Biochemist: The target is a periplasmic protein from Kingella kingae.

Target sequence: MLVAHVPAEAFSIRPNCDLRTLKLSVPQRVQLQLLRQHYKAESDRIVREIRNNRGGIELSGLFEKGMFDPTYARRVAYERYADEMAQTVEELRFYHDMYQILTPEQQKMWLNLCIKH

Starting minibinder: MTWKEQLKLMSKEQLIDVIINLIEDFTDPEVEGGLESFNRAFALLSGKTQRVLNKLMKGDKSMTYKEALEAAIEFIETLIAVEKAMQ

Co-folded model of the target and the binder:
């Protein structure tokens, strides 16, 4: 994968990571399922709130200014990508909470397999 | 909070999803030993819970909240017991 052409998902923490090597117990697998359900619902709720509260920044206002307004441009960019940012934060929250379910030995294995290279 | 306490806070639709996802997790052919655990657990379930699981495997989600909650609890308890017996 070329660094210059790497899309945003290349920063995902989902490399080819097989969680089955962690040998999760039945209680851990149950907790993981409950956690998935919670964060799916929470992610959907947050995205809806962002979309409902979006101010509808007009692009024409940016270009009609006589000088480039970087603050205005930054607001446009944040509104454009707000959903993706919120979804990424919730994905990280899910993995953070999953990490807390793991034993110390499983945590070390997961970090080595999925995060550290 | 315990997993039982977490289940009691869920809607019926969420409880059904928990059961379905656990069935799929344990019956995944790429998961070593999962199908054996599922078959052993299923044989130990009450007839009432077996019926709930059978309905869900056929795509029939018609049941009460109480039926979904009780089936989820019994299924999980039985999976745990089977795991301990296999150690």
């Amino acid at each position: 994968m070329l660094v210059a052409h790497v899309p945003a998902e290349a920063f995902s923490i989902r490399p080819n990571c097989d969680l089955r090597t962690l040998k999760l117990s039945v209680p851990q697998r149950v907790q993981l399922q409950l956690l998935r359900q919670h964060y799916k619902a929470e992610s959907d709720r947050i995205v809806r709130e962002i979309r409902n509260n979006r101010g509808g920044i007009e692009l024409s206002g940016l270009f009609e200014k006589g000088m480039f307004d970087p603050t205005y441009a930054r607001r446009v960019a944040y509104e454009r990508y707000a959903d993706e940012m919120a979804q990424t934060v919730e994905e990280l929250r899910f993995y953070h909470d999953m990490y807390q379910i793991l034993t110390p030995e499983q945590q070390k294995m997961w970090l080595n397999l999925c995060i550290k290279h | 909070m315990t997993w039982k306490e977490q289940l009691k806070l869920m809607s019926k639709e969420q409880l059904i999803d928990v059961i379905i996802n656990l069935i799929e997790d344990f019956t995944d052919p790429e998961v070593e030993g999962g199908l054996e655990s599922f078959n052993r657990a299923f044989a130990l379930l009450s007839g009432k819970t077996q019926r709930v699981l059978n309905k869900l495997m056929k795509g029939d989600k018609s049941m009460t909240y109480k039926e979904a909650l009780e089936a989820a609890i019994e299924f999980i308890e039985t999976l745990i017991a089977v795991e301990k017996a296999m150690q």

Structural biologist: All structures and binding outcomes here are predictions about the interface, with no experiment behind them.

Biochemist: The first candidate carries Val18Met/Asp25Ile/Glu83Val, in binder helices 2 and 5. How does it compare with its parent, the starting design?

Structural biologist: Computed binding goes down sharply. In the parent, Val18 rests on target Leu34, Asp25 forms a salt bridge with target Arg29, and Glu83 hydrogen-bonds to the backbone of target Val26. Nonpolar side chains can make neither polar link, which may explain the drop, but the candidate has no reliable pose to check.

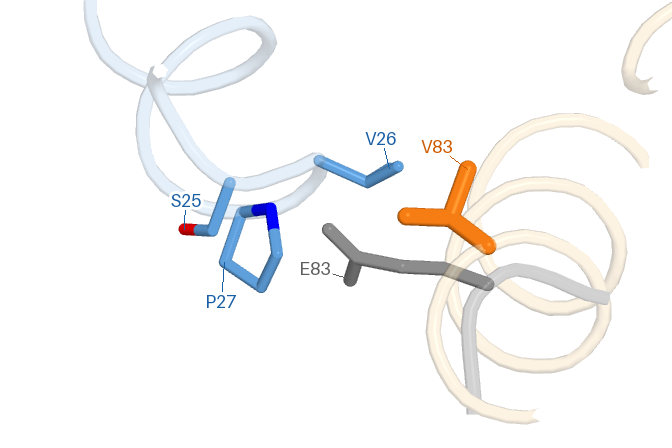
Glu83Val laid onto the parent's pose, with the old side chain gray, the new one orange, and target Ser25, Val26 and Pro27 blue. Here and below, any dashes link polar atoms that lie close in one sampled model; the discussion ignores those that don't recur across predictions.

Biochemist: What about Asp25Asn/Ile76Leu/Ile80Phe, in the same helices?

Structural biologist: It is less likely to bind, by the model, and its placement is uncertain. Asn25 lacks the charge that pairs with target Arg29. The parent's Ile76 lies against target Val30, and its Ile80 against target Val26 and Pro27, so new shapes there might also fit poorly.

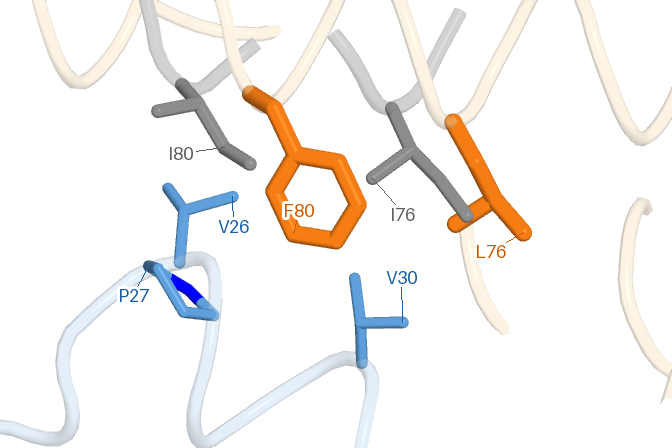
Ile80Phe and Ile76Leu beside target Val26, Pro27 and Val30.

Biochemist: And Asp25Phe/Glu30Ser/Ile76Lys, which includes a loop position?

Structural biologist: Computed binding falls steeply, leaving no dependable pose. The acids that pair with target Arg29 and Arg20 are gone, and a charge replaces the isoleucine on target Val30. Any of these could contribute.

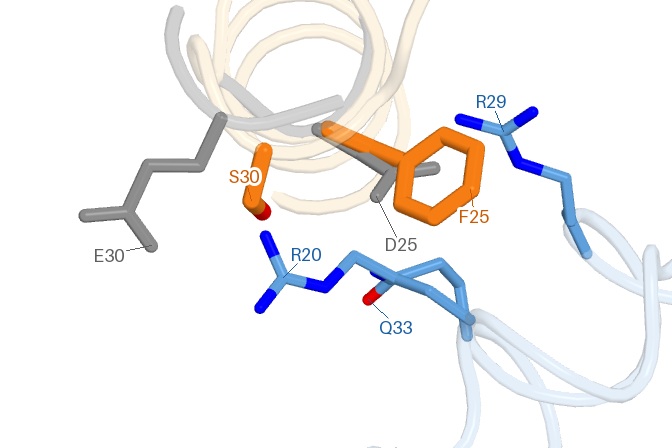
Asp25Phe and Glu30Ser laid onto the parent's pose, near target Arg20, Arg29 and Gln33.

Biochemist: What does Leu22Ile do in helix 2?

Structural biologist: It leaves computed binding about level. Leucine touches target Val30 and Gln33, while its isomer keeps only Gln33, apparently at little cost. The parent stays.

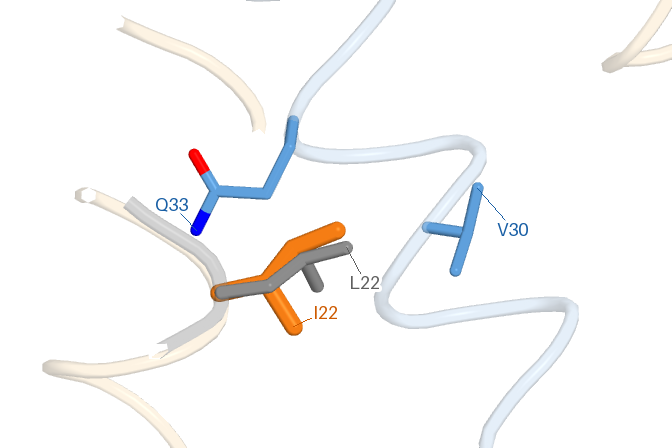
Leu22Ile with target Val30 and Gln33.

Biochemist: How about Gln6Tyr, in helix 1?

Structural biologist: By the model, this candidate is less likely to bind. Gln6 hydrogen-bonds to target Gln31 and leans on target Leu34. A rigid ring may not suit that spot, though the predicted complex is too uncertain to show it.

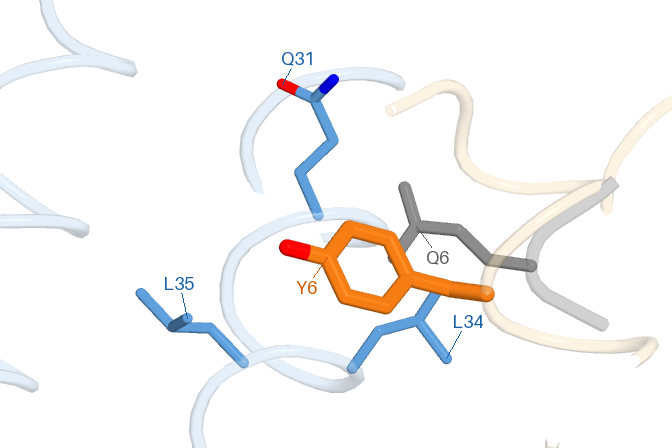
Gln6Tyr near target Gln31, Leu34 and Leu35.

Biochemist: And Asn21His, in helix 2?

Structural biologist: Computed binding hardly moves. Asparagine only grazes target Gln33 and Gln37. Histidine settles against that Gln33, but the closer contact brings no evident benefit.

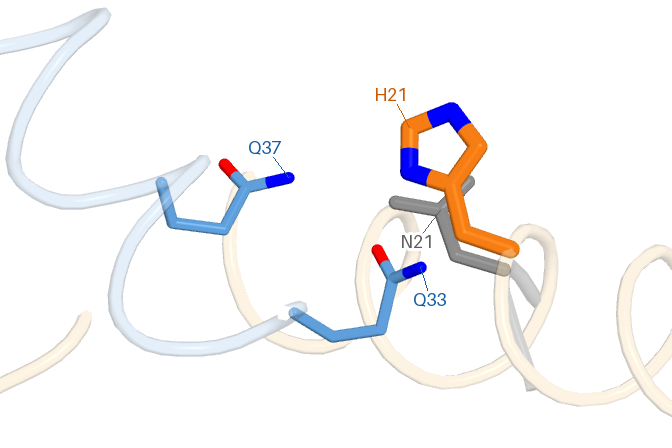
Asn21His beside target Gln33 and Gln37.

Biochemist: What happens with Asp25Leu/Phe26Asp/Glu30Asp, in helix 2 and the following loop?

Structural biologist: The model finds it about as likely to bind as the parent. Leu25 lies along target Arg29, Asp26 takes over the salt bridge to it, and Asp30 still pairs with target Arg20. Elsewhere, binder Asp17 gains a bridge to target Lys40, while binder Val18 leaves target Leu34. The relocated acid may compensate for losing Asp25.

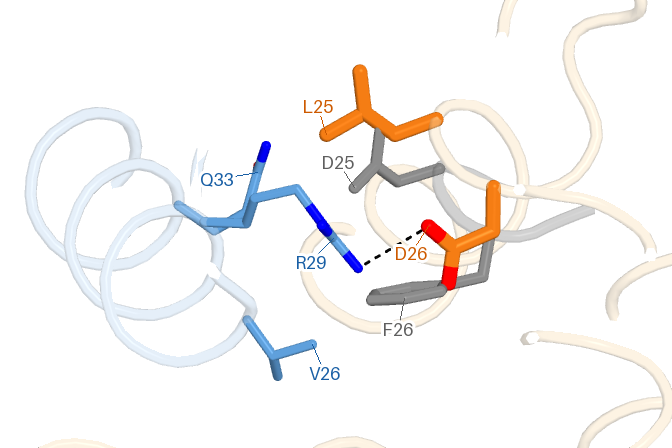
Asp25Leu and Phe26Asp with target Val26, Arg29 and Gln33.

Biochemist: How does Trp3Tyr/Val18Leu/Phe26Tyr fare, in helices 1 and 2?

Structural biologist: There is no real change in computed binding. Tyr3 covers target Val30 as tryptophan does, position 18 shifts from target Leu34 to Gln33, and Tyr26 keeps target Arg29 but loses target Val26, which binder Leu79 now touches. Similar side chains seem tolerated together.

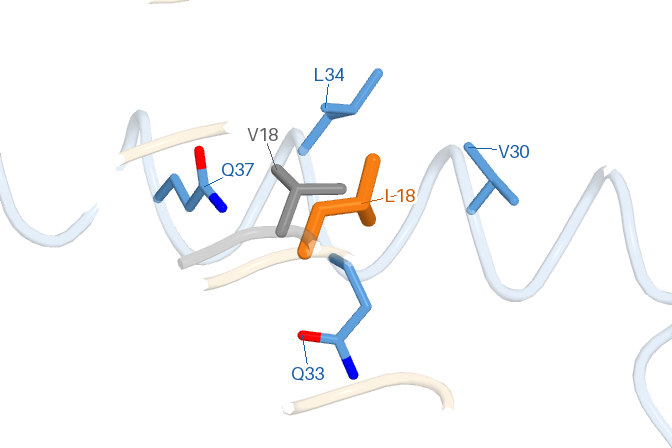
Val18Leu among target Val30, Gln33, Leu34 and Gln37.

Biochemist: What about Ile76Glu, in helix 5?

Structural biologist: That makes the design far less likely to bind, by the model, and no trustworthy pose emerges. Isoleucine gives target Val30 a hydrophobic partner. A carboxylate there would probably have to shed water with nothing to pair with, a penalty the earlier lysine may share.

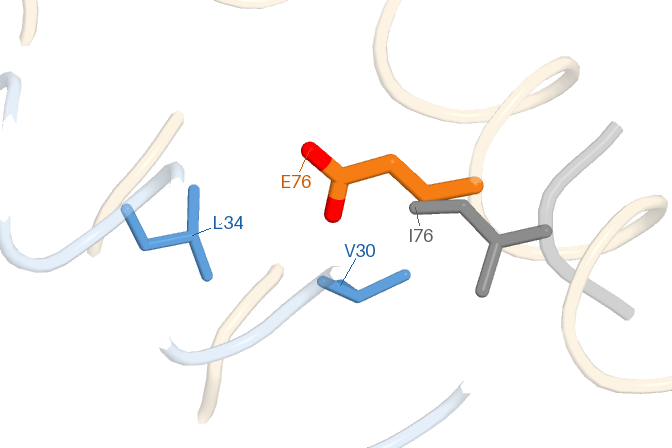
Ile76Glu near target Val30 and Leu34.

Biochemist: And Met10Phe/Asp17Ala/Leu22Ala, in the first loop and helix 2?

Structural biologist: Computed binding drops a long way. In the parent, Met10 sits on target Leu34, Asp17 skims target Gln37, and Leu22 meets target Val30 and Gln33. Ala22 could leave a hollow, or Phe10 could crowd its neighbours, but the pose is unresolved and the effects cannot be separated.

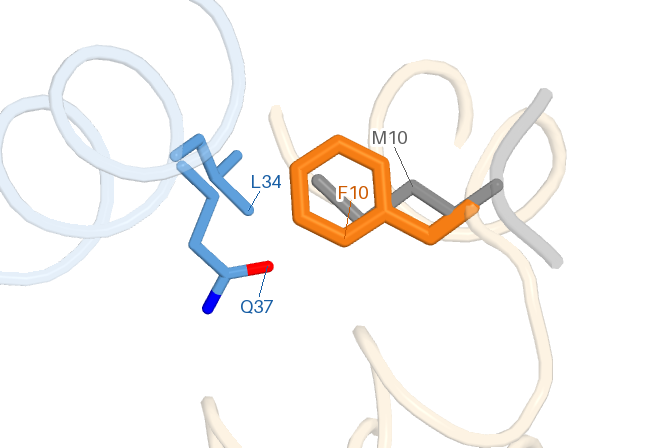
Met10Phe beside target Leu34 and Gln37.

Biochemist: What does the loop mutation Glu30Tyr do?

Structural biologist: Computed binding holds roughly steady. Tyrosine gives up the salt bridge to target Arg20 but still lies against it, and binder Asn21 gains a hydrogen bond to target Gln33. The charge at binder position 30 looks dispensable.

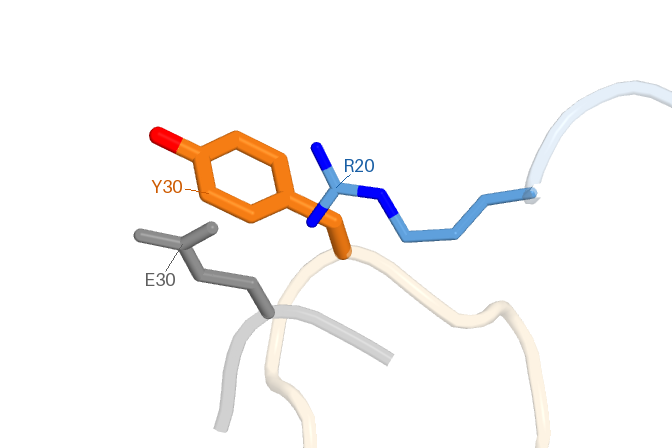
Glu30Tyr with target Arg20.

Biochemist: And Asp17His, in helix 2?

Structural biologist: It is about equally likely to bind, by the model. Either side chain only brushes target Gln37, although binder Asn21 again picks up a hydrogen bond to target Gln33. The starting design remains the parent.

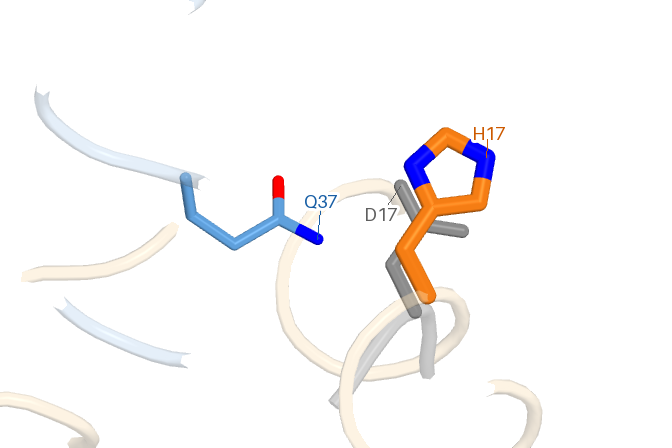
Asp17His near target Gln37.

Biochemist: How about Asn21Gly, one turn along that helix?

Structural biologist: Computed binding goes up sharply, and this candidate becomes the parent. The contacts don't explain it: asparagine grazes target Gln33 and Gln37, glycine scarcely reaches Gln33, and binder Ile80 loses touch with target Val26. Removing the side chain might let the helices settle together, but that is conjecture, and the larger histidine carries no apparent penalty.

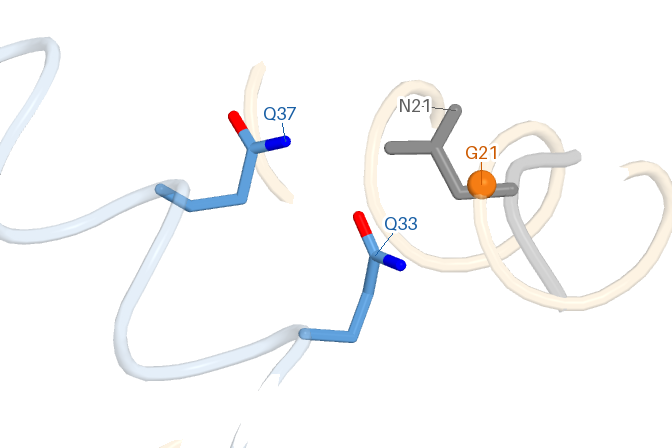
Asn21Gly beside target Gln33 and Gln37.

Biochemist: What does Asp17Asn do on that parent?

Structural biologist: The design is more likely to bind, by the model, so Asn17 is carried forward with Gly21. Aspartate makes only glancing contact with target Gln33, Gln37 and Lys40, whereas asparagine rests against Gln37 and hydrogen-bonds to it. Its amide can both donate and accept, plausibly with a geometry that histidine misses in the starting design. Binder Asp25 also nestles against target Arg29.

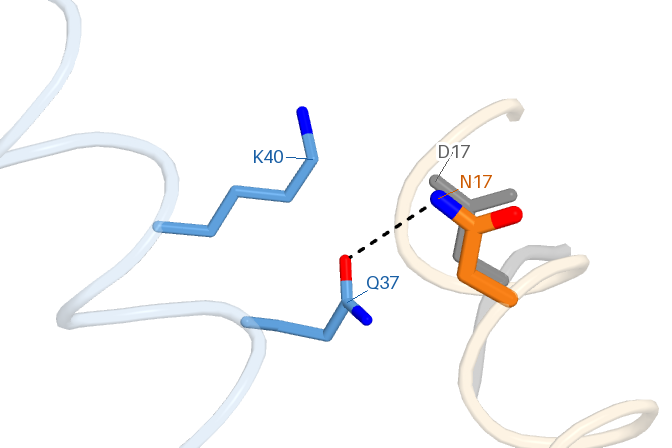
Asp17Asn with target Gln37 and Lys40.

Biochemist: And Phe26Leu, toward the end of helix 2?

Structural biologist: Computed binding is essentially unchanged, so the parent stays. The ring contacts target Val26 and Arg29, while leucine hardly reaches the arginine. Binder Leu22 now meets that arginine, perhaps making up the difference.

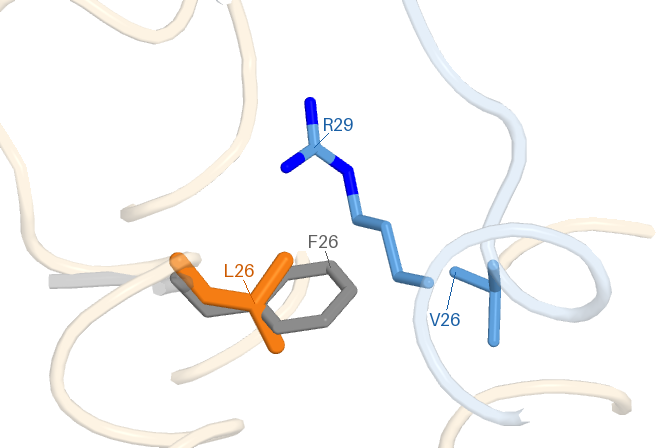
Phe26Leu near target Val26 and Arg29.

Biochemist: What about Gln6Arg/Phe26Leu/Ser37Ile, across helices 1, 2 and 3?

Structural biologist: Computed binding rises, and all three mutations pass into the new parent. Arg6 lies on target Leu34 as glutamine does, and Leu26 again just skims target Arg29. Ser37 has no steady partner, but Ile37 reaches target Val26, which the phenylalanine no longer covers. Binder Asp25 adds a hydrogen bond to target Gln33. Since Phe26Leu alone is neutral, the gain probably involves Arg6, Ile37 or the combination.

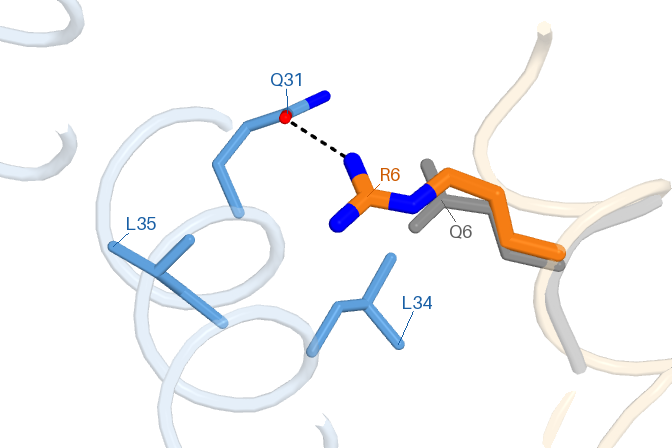
Gln6Arg beside target Gln31, Leu34 and Leu35.

Biochemist: How does Gln14His/Glu30Asp/Glu83Gln fare, in helix 2, the loop after it and helix 5?

Structural biologist: By the model, it is less likely to bind, and the parent stands. His14 keeps target Gln37 and adds Ala41, and Asp30 gains a salt bridge to target Arg20. Gln83 retains the hydrogen bond to target Val26 but loses target Ser25. Binder Trp3 also leaves target Val30, and binder Asp25 sits less snugly on target Arg29. The losses may outweigh the gains, though no single mutation can be blamed.

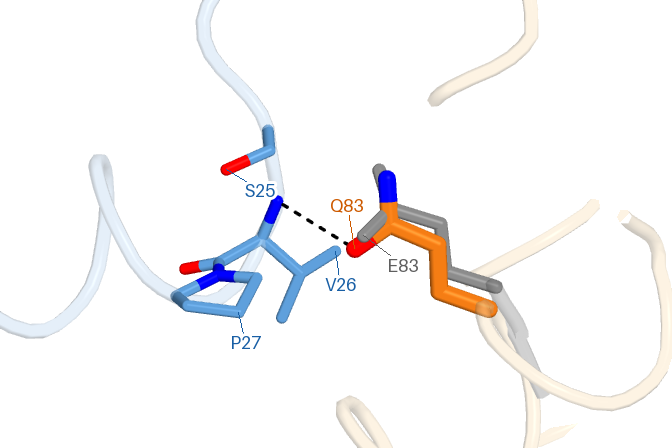
Glu83Gln with target Ser25, Val26 and Pro27.

Biochemist: Which design ranks best overall?

Structural biologist: The one carrying Gln6Arg/Asp17Asn/Asn21Gly/Phe26Leu/Ser37Ile. By the model, it is far more likely to bind than the start, and its interface is confidently predicted.

Its sequence: MTWKERLKLMSKEQLINVIIGLIEDLTDPEVEGGLEIFNRAFALLSGKTQRVLNKLMKGDKSMTYKEALEAAIEFIETLIAVEKAMQ

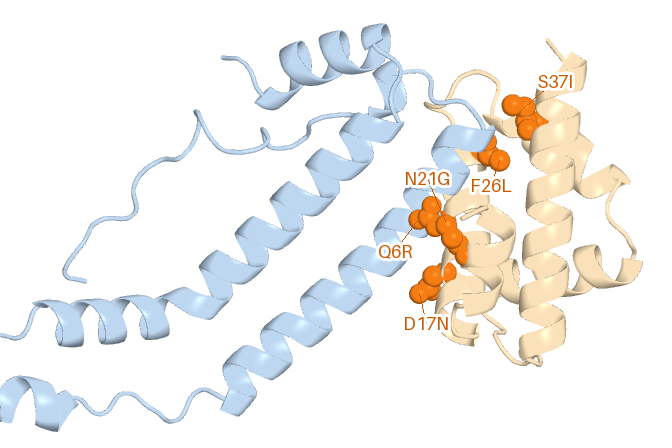
The whole final complex, with the target pale blue, the binder pale orange and side chains that differ from the start as orange spheres.

Biochemist: So what does this target want from a binder?

Structural biologist: The predictions favor nonpolar cover for its hydrophobic helix face: binder Trp3 and Ile76 on target Val30, binder Met10 and the Arg6 side chain on target Leu34, binder Ile37 on target Val26, and binder Leu22 across target Arg29, Val30 and Gln33.

Around that face they favor polar partners: an amide at binder position 17 for target Gln37, an acid at 25 or possibly 26 for target Arg29, and binder Glu83 for the backbone of target Val26. Glycine is the best residue tried at binder position 21. Binder positions 26 and 30 are more permissive, and in the best design it is binder Asp28 that pairs with target Arg20.

They argue against glutamate at binder position 76 and tyrosine at 6. More tentatively, because the evidence comes from combined mutations, they also disfavor lysine at 76, trimming Leu22 to alanine, replacing Glu83, and leaving target Arg29 without an acid.